Editing an antibody Fv against a ChrR-like cupin

A glutamate on a helix near the C-terminus stood out in this site on a ChrR-like cupin domain-containing protein. The starting antibody Fv met both its side chain and its backbone, using a lysine, a histidine and an arginine from VH. Hydrophobic residues lay along the same helix, and a surface of strands beside it faced VL. All the structures and changes in binding described here came from computation rather than experiment.

Target sequence: MTHPEAIHFGENDLPFIDIGDGSQLKVLQLKRGEGLWIIENIFQAGYEVDKHKHTGPVWGYTSAGAWKYKEYDYVNRAGSFLYEPAGSVHTLQCVENNTRVWFQMYGSNINLDADDNITSIVDGQLTLDFYLAMCEEQGLPRPNVLVE

Starting design: VH: QVQLQQSDAELVKPGASVKISCKASGYTSTKTKMHWAKQKPEQGLEWIGYIRPSTGETKYNEKFKGKATLTADKSSSTAYMQLNSLTSEDSAVYFCKRGFHRHWGQGTTLTVSS VL: DIQMTQSPASLSVSVGETVTITCRASENIDFMLAWYQQKQGKSPQLLVYAASMRGDGVPSRFSGSGSGTQYSLKINSLQSEDFGSYYCQHFGKTSQTFGGGTRLEIK

In silico complex, binder last:
Amino acid sequence: MTHPEAIHFGENDLPFIDIGDGSQLKVLQLKRGEGLWIIENIFQAGYEVDKHKHTGPVWGYTSAGAWKYKEYDYVNRAGSFLYEPAGSVHTLQCVENNTRVWFQMYGSNINLDADDNITSIVDGQLTLDFYLAMCEEQGLPRPNVLVE
Amino acid sequence: QVQLQQSDAELVKPGASVKISCKASGYTSTKTKMHWAKQKPEQGLEWIGYIRPSTGETKYNEKFKGKATLTADKSSSTAYMQLNSLTSEDSAVYFCKRGFHRHWGQGTTLTVSS
Amino acid sequence: DIQMTQSPASLSVSVGETVTITCRASENIDFMLAWYQQKQGKSPQLLVYAASMRGDGVPSRFSGSGSGTQYSLKINSLQSEDFGSYYCQHFGKTSQTFGGGTRLEIK
Repeated sequence: MTHPEAIHFGENDLPFIDIGDGSQLKVLQLKRGEGLWIIENIFQAGYEVDKHKHTGPVWGYTSAGAWKYKEYDYVNRAGSFLYEPAGSVHTLQCVENNTRVWFQMYGSNINLDADDNITSIVDGQLTLDFYLAMCEEQGLPRPNVLVE
Repeated sequence: QVQLQQSDAELVKPGASVKISCKASGYTSTKTKMHWAKQKPEQGLEWIGYIRPSTGETKYNEKFKGKATLTADKSSSTAYMQLNSLTSEDSAVYFCKRGFHRHWGQGTTLTVSS
Repeated sequence: DIQMTQSPASLSVSVGETVTITCRASENIDFMLAWYQQKQGKSPQLLVYAASMRGDGVPSRFSGSGSGTQYSLKINSLQSEDFGSYYCQHFGKTSQTFGGGTRLEIK
């Protein structure tokens, strides 16, 4: 029996897709059994993610730029560690161009309207399917995302 | 910002052909598909097809095979749609649309009249 | 090809009301759906992409929802500038297909 090997992606091994006005998404990993999905975003100033609730925990690491939750005073900048407990609710706002954030998420994002009604549920599988479709639409190589 | 500028309105006779252009500015990728859509007066939108400028890859809605021909000149960032054997049913506004759904041309009105 | 059935075809409502427009796909489209608003004589404007993601600068009274084959656009507390036509569109597979449209008129 051999040991499982580490898996490495360099910066250019998986493409970013454009998701609007220069903001971008990359999917690094999906583990279906655990509900785990790992993504990386590049956001442009003014980009927003609507109010949403996380069903599981989320970790975020900011490598460049600045972004915040509208609900709180702190600003995530390069080097910032962010932990979002299961059940947390917030609205993401990007403050600076070329803001880069790595997210590790478990479970789903529940999108909410202004009256707190559920509008959609986004999980890792949906995000992966979207990413693959947009790679094809945008003429990017089909990515070899780590899927288990 | 990506901007899509389409050619001017056309008034043509039945049986003729027309070539509508769509020039993209503010972007750098020829790998992203350019889509075309038709809208007749007081009617909905119909997808015509796409071209990928970098490769010339095309796909057409079956209803428009033989009617529309999509080409691109990647050096000028311009996509073209040629419509052949025009009839009054081809009178419509035609839109180009970039990639993911974000950017639309202003539309080109085609009137086919005897 | 994927068929998109949009309803209602037209709707007459008053300012301040809440409306819901629906699109049904002939097969699972996995949230690969956009919603557009089109004013008379103008090109369509993006409202929602990926079924529920609101486009930049789009007012929060617009929201998209749904999964699988069933999708909706909700407009809360209608404003006078919201009257016009609305379309869904499937994207992200080998073809792009529009719904038949919904004309939203002042009652």

Residues are numbered sequentially along each chain, not by an antibody scheme. Binder residues are labelled VH or VL, and unlabelled ones belong to the target. Each mutant was built on, and compared with, the best design so far, called the baseline.

The first mutant combined VH Gly99 to Phe with VL Ser95 to Thr, and predicted affinity rose. The glycine, in CDR-H3, had only grazed target Glu137, whereas the phenylalanine lay against both Met134 and Glu137. VL position 95, in CDR-L3, made no lasting contact in either form, and elsewhere VL Asp56 settled against Asp21. The ring probably helped by filling space beside the helix, although the paired edits could not be separated. Both entered the baseline.

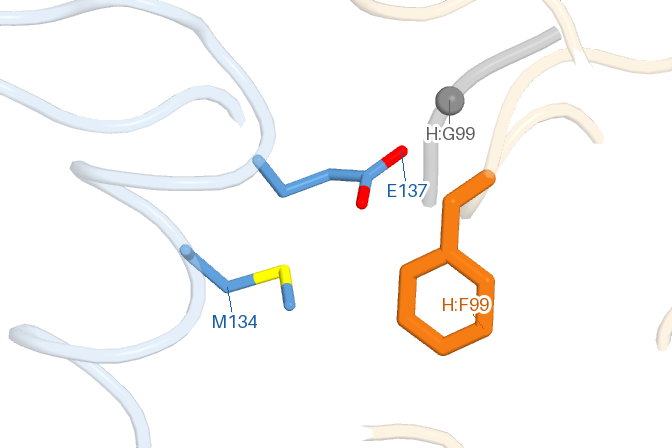
VH Gly99 to Phe beside Met134 and Glu137, with the old side chain gray, the new one orange and target residues blue. The close-ups each come from a single predicted structure, whose polar contacts are dashed; the text follows the consensus of the predictions, so the two can differ.

Changing VL Asp30 to Arg left predicted affinity about where it was. The aspartate, in CDR-L1, had no stable partner on the target. The arginine formed a salt bridge with Asp129, but VL Phe91 lost its contact with Met134. That loss may have offset the gain, and exposed salt bridges often add little because both charges must shed water to pair. The edit was not kept.

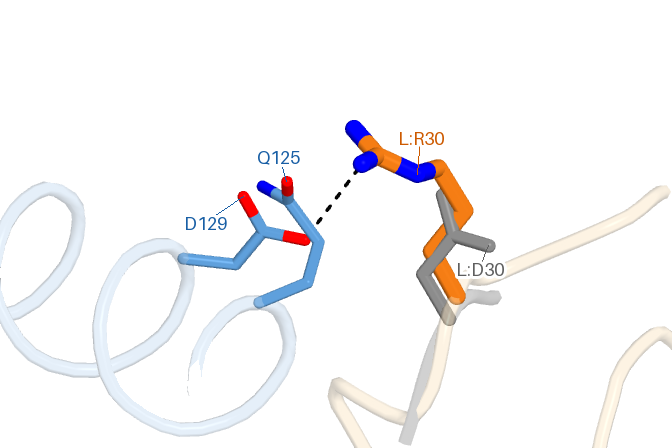
VL Asp30 to Arg, shown with target Gln125 and Asp129.

With VH Lys31 to Trp and VH Phe99 to Ile, the Fv was expected to be a weaker binder. In CDR-H1, tryptophan rested on Gly139 just as lysine had, so its bulk found no new partner. Isoleucine still touched Glu137 but no longer reached Met134. Losing that hydrophobic contact was a plausible cause, though so was removing a positive charge near an acidic surface. The baseline stood.

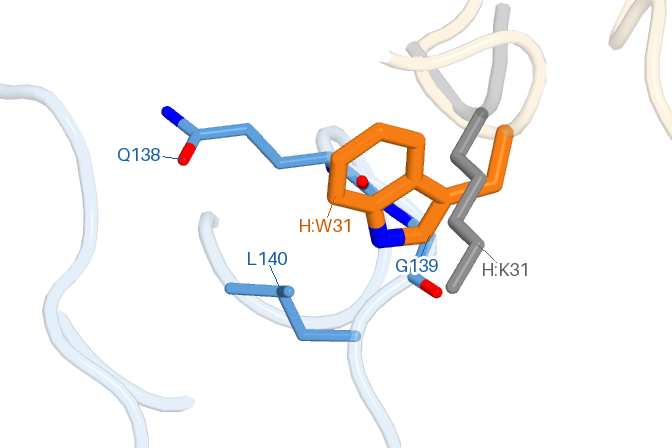
VH Lys31 to Trp, shown with target Gln138, Gly139 and Leu140.

VL Lys93 to Pro made no appreciable difference to predicted affinity. This CDR-L3 lysine had sat near the like charge of target Arg142, and proline removed that pairing without making a contact of its own. VH Lys31 also came away from Gly139. Either the repulsion was mild or its relief was cancelled by other changes, and the lysine stayed.

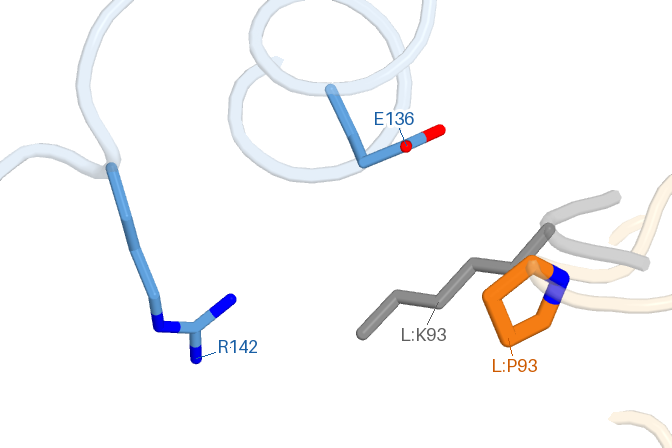
VL Lys93 to Pro, shown with target Glu136 and Arg142.

On changing VL Phe31 to Leu, predicted affinity rose. The CDR-L1 phenylalanine had leaned on Leu126 of the helix. Leucine preserved that contact and added Ser120 on the adjacent strand, while its neighbour VL Asp30 also came against Leu126. The smaller, branched side chain seemed to fit better between strand and helix than a flat ring did. This mutant became the baseline.

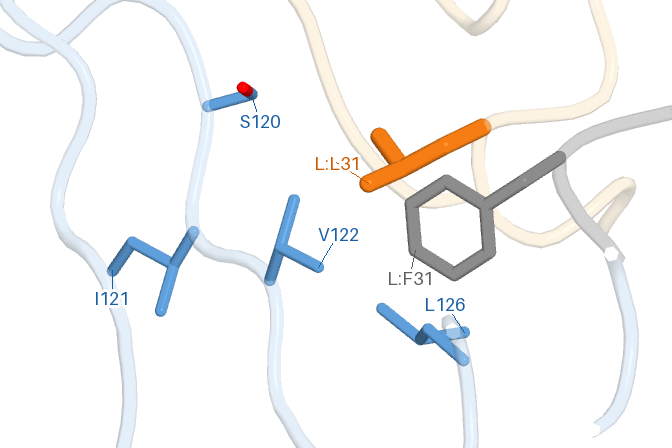
VL Phe31 to Leu, shown with target Ser120, Ile121, Val122 and Leu126.

The mutant carrying VL Met32 to Tyr was expected to be a weaker binder. Methionine, also in CDR-L1, had lain across Asp129 and Phe130. Tyrosine stayed against Phe130 and hydrogen-bonded to the backbone of Asp129, but VL Leu31 lost Ser120 and the salt bridge from VL Lys74 to Asp113 broke. Accommodating the tyrosine apparently cost more elsewhere than its hydrogen bond returned, and the edit was dropped.

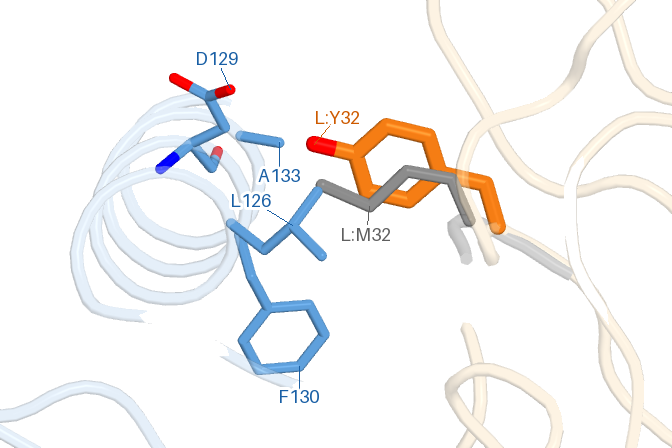
VL Met32 to Tyr, shown with target Leu126, Asp129, Phe130 and Ala133.

VH Tyr27 to Thr was tried together with VH Arg52 to Asn, and predicted affinity fell sharply. Neither residue at VH position 27 engaged the target steadily. The CDR-H2 arginine, however, had held Glu136 by a salt bridge and a hydrogen bond to its backbone, while the short, neutral asparagine merely brushed Gly139. VH His35 gained packing against Glu137, but VH Lys33 lost its salt bridge to that residue and VL Leu31 lost Ser120. A disrupted charge network was the likeliest explanation, although the tyrosine might also have supported the shape of CDR-H1. Neither edit was kept.

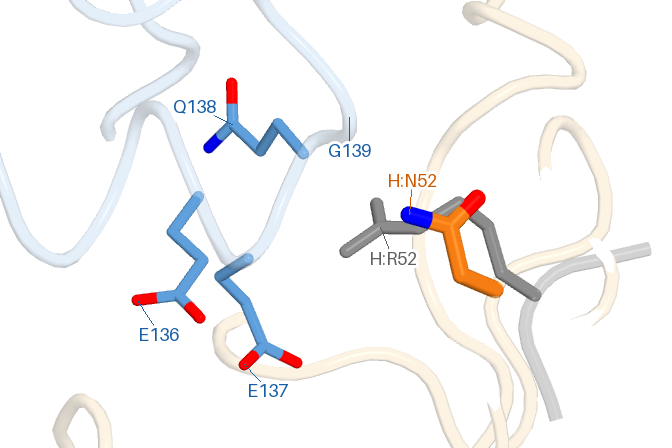
VH Arg52 to Asn, shown with target Glu136, Glu137, Gln138 and Gly139.

Pairing VH Arg52 to Leu with VL Leu31 to Ser gave what was expected to be a weaker binder. The new leucine sat against Gly139 and gave up the arginine's bonds to Glu136, while the serine left Ser120 and scarcely reached Leu126. The Fv shifted on the target. Among other changes, VH Lys33 traded its salt bridge with Glu137 for a hydrogen bond to the Glu136 backbone, and CDR-L1 picked up contacts with Asp129 and Ala133. Each edit removed interactions, so either could have been responsible, and the baseline was unchanged.

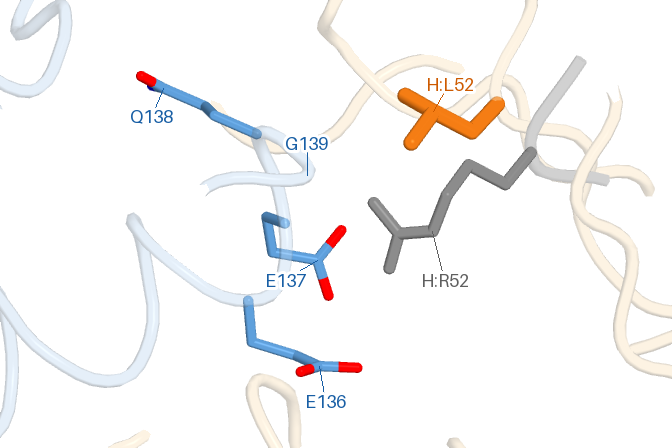
VH Arg52 to Leu, shown with target Glu136, Glu137, Gln138 and Gly139.

After VH Phe99 to Gly and VL Arg54 to Lys, predicted affinity fell. Glycine made a backbone hydrogen bond to Glu137 but could not replace the ring's packing against Met134 and Glu137, and VH Thr32 parted from Gln138. In CDR-L2, lysine maintained the arginine's salt bridge with Asp50. This pointed to the missing ring as the main cost, without excluding an effect of the lysine. Both edits were discarded.

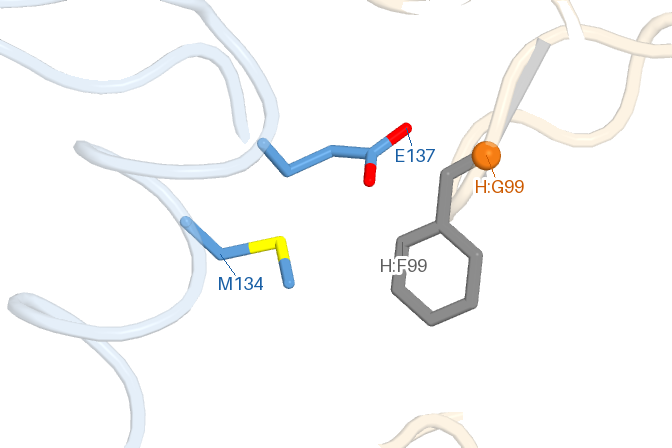
VH Phe99 to Gly, shown with target Met134 and Glu137.

A mutant with VL Tyr49 to Phe and VL Met53 to Ile was expected to bind more weakly. The framework tyrosine had lightly touched Ile19, Tyr47 and Phe130, and phenylalanine retained only the touch on Ile19. The CDR-L2 methionine had skimmed Tyr47 and Val49, and isoleucine skimmed only Tyr47. Such faint contacts did not clearly explain the result. The baseline remained in place.

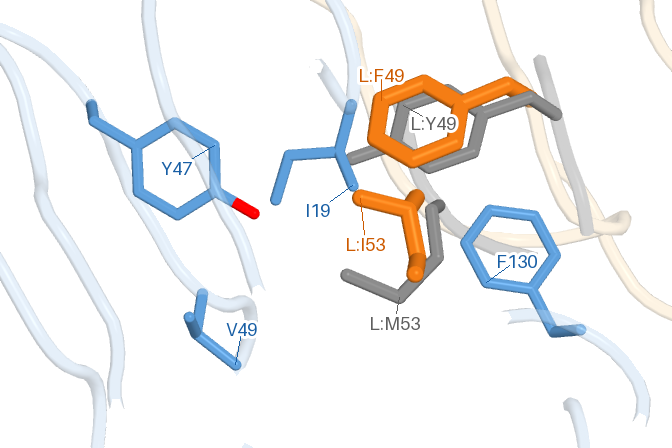
VL Tyr49 to Phe and VL Met53 to Ile, shown with target Ile19, Tyr47, Val49 and Phe130.

When VH Phe99 to Met was combined with VL Phe91 to Tyr, predicted affinity fell. Methionine kept the contact with Glu137 but not with Met134. The CDR-L3 phenylalanine had pressed against Phe130 and Met134, whereas tyrosine only grazed Phe130, and VL Leu31 again lost Ser120. Both edits thus withdrew from Met134. A flexible chain and an added hydroxyl may each have suited this nonpolar patch less well than a plain ring, and neither was carried forward.

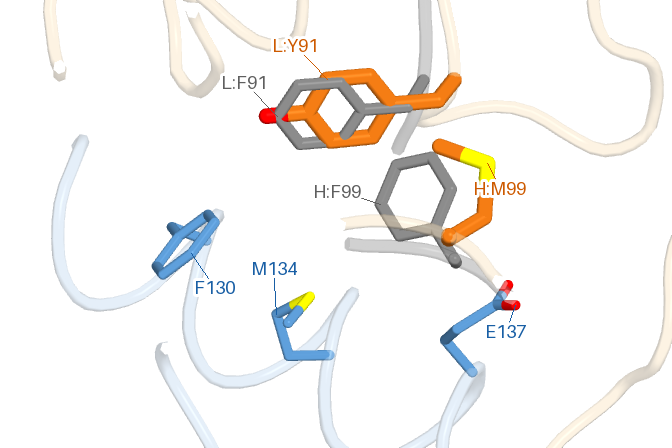
VH Phe99 to Met and VL Phe91 to Tyr, shown with target Phe130, Met134 and Glu137.

VL Tyr49 to Glu with VL Phe91 to Leu was expected to make a much weaker binder. Leucine had no lasting contact where the ring had met Phe130 and Met134, and glutamate brought a negative charge against the nonpolar Phe130. The binding pose moved, placing VL Ser63 on Thr119 while CDR-L1 lost contacts with Ser120, Leu126 and Asp129. Lost hydrophobic packing and a poorly placed charge could both have contributed. The edits were set aside.

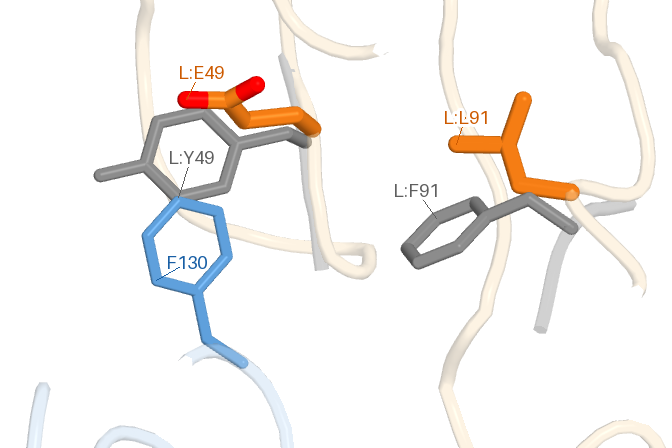
VL Tyr49 to Glu and VL Phe91 to Leu near target Phe130, with the old binder laid onto the new pose.

With VL Met32 to Phe, predicted affinity held roughly steady. Phenylalanine kept the contacts with Asp129 and Phe130 and added Ala133, but the extra contact brought no clear benefit, so methionine stayed. Since tyrosine here had lowered predicted affinity, the comparison suggested that a ring was tolerated and that the hydroxyl had been the difficulty.

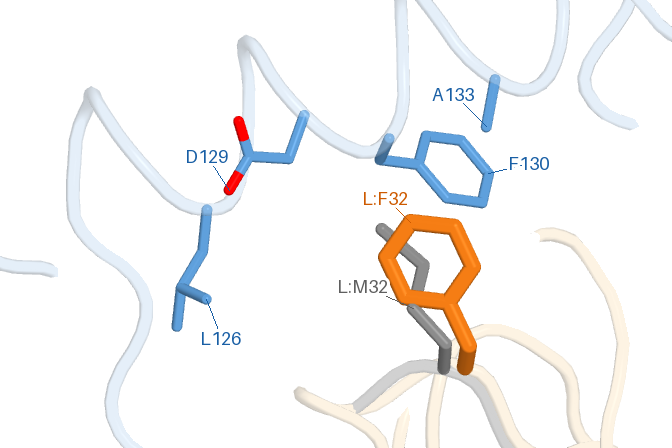
VL Met32 to Phe, shown with target Leu126, Asp129, Phe130 and Ala133.

The mutant with VL Met53 to Phe was expected to be a stronger binder. Where methionine had made only glancing contact with Tyr47 and Val49, phenylalanine seated itself against Val122 on a target strand. The broad, rigid ring probably covered hydrophobic surface that neither methionine nor the earlier isoleucine had engaged. The edit joined the baseline.

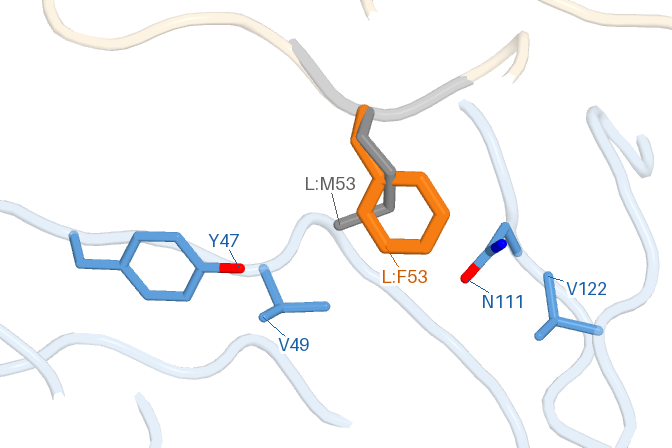
VL Met53 to Phe, shown with target Tyr47, Val49, Asn111 and Val122.

That mutant was the best design overall and was expected to be a far stronger binder than the starting Fv. It carried VH Gly99 to Phe, VL Phe31 to Leu, VL Met53 to Phe and VL Ser95 to Thr, and its interface was predicted with confidence.

Final design: VH: QVQLQQSDAELVKPGASVKISCKASGYTSTKTKMHWAKQKPEQGLEWIGYIRPSTGETKYNEKFKGKATLTADKSSSTAYMQLNSLTSEDSAVYFCKRFFHRHWGQGTTLTVSS VL: DIQMTQSPASLSVSVGETVTITCRASENIDLMLAWYQQKQGKSPQLLVYAASFRGDGVPSRFSGSGSGTQYSLKINSLQSEDFGSYYCQHFGKTTQTFGGGTRLEIK

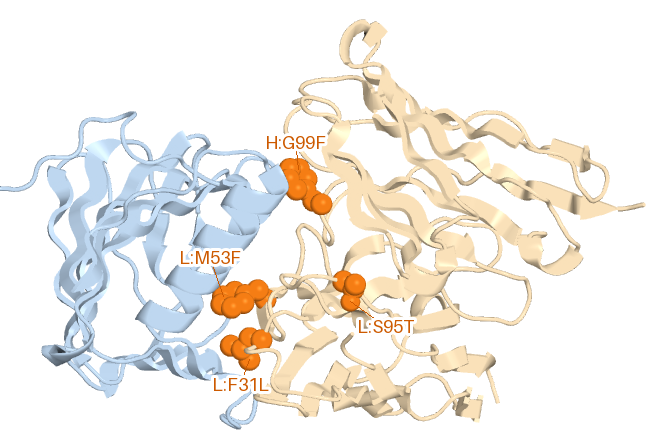
The whole final complex, with the target pale blue, the binder pale orange and side chains that differ from the start as orange spheres.

Taken together, the predictions favored positive and hydrogen-bonding side chains at the acidic end of the target helix, with VH Lys33, VH His35 and VH Arg52 around Glu136 and Glu137. Over the helix's nonpolar face they favored plain aromatic rings, with VL Phe91 on Phe130 and the unedited VH Phe100 on Met134. Phenylalanine also appeared preferable at VH position 99, although it was never changed alone and in the final model lay against Gln138 instead of Met134.

Toward the strands, single edits gave the clearest predicted preferences: leucine at VL position 31, spanning Ser120 and Leu126, and phenylalanine at VL position 53, covering Val122. VL position 32 accepted methionine or phenylalanine. Around them in the final model, VL Tyr49 hydrogen-bonded to Tyr47 and VL Arg54 paired with Glu48 and Asp50. Adjusting charges at VL positions 30 and 93 offered no computed gain. The changes to avoid, judged mostly from predictions for paired edits, were replacing VH Arg52 with a shorter neutral residue, removing the rings at VH position 99 or VL position 91, and bringing a new hydroxyl or negative charge up against target Phe130.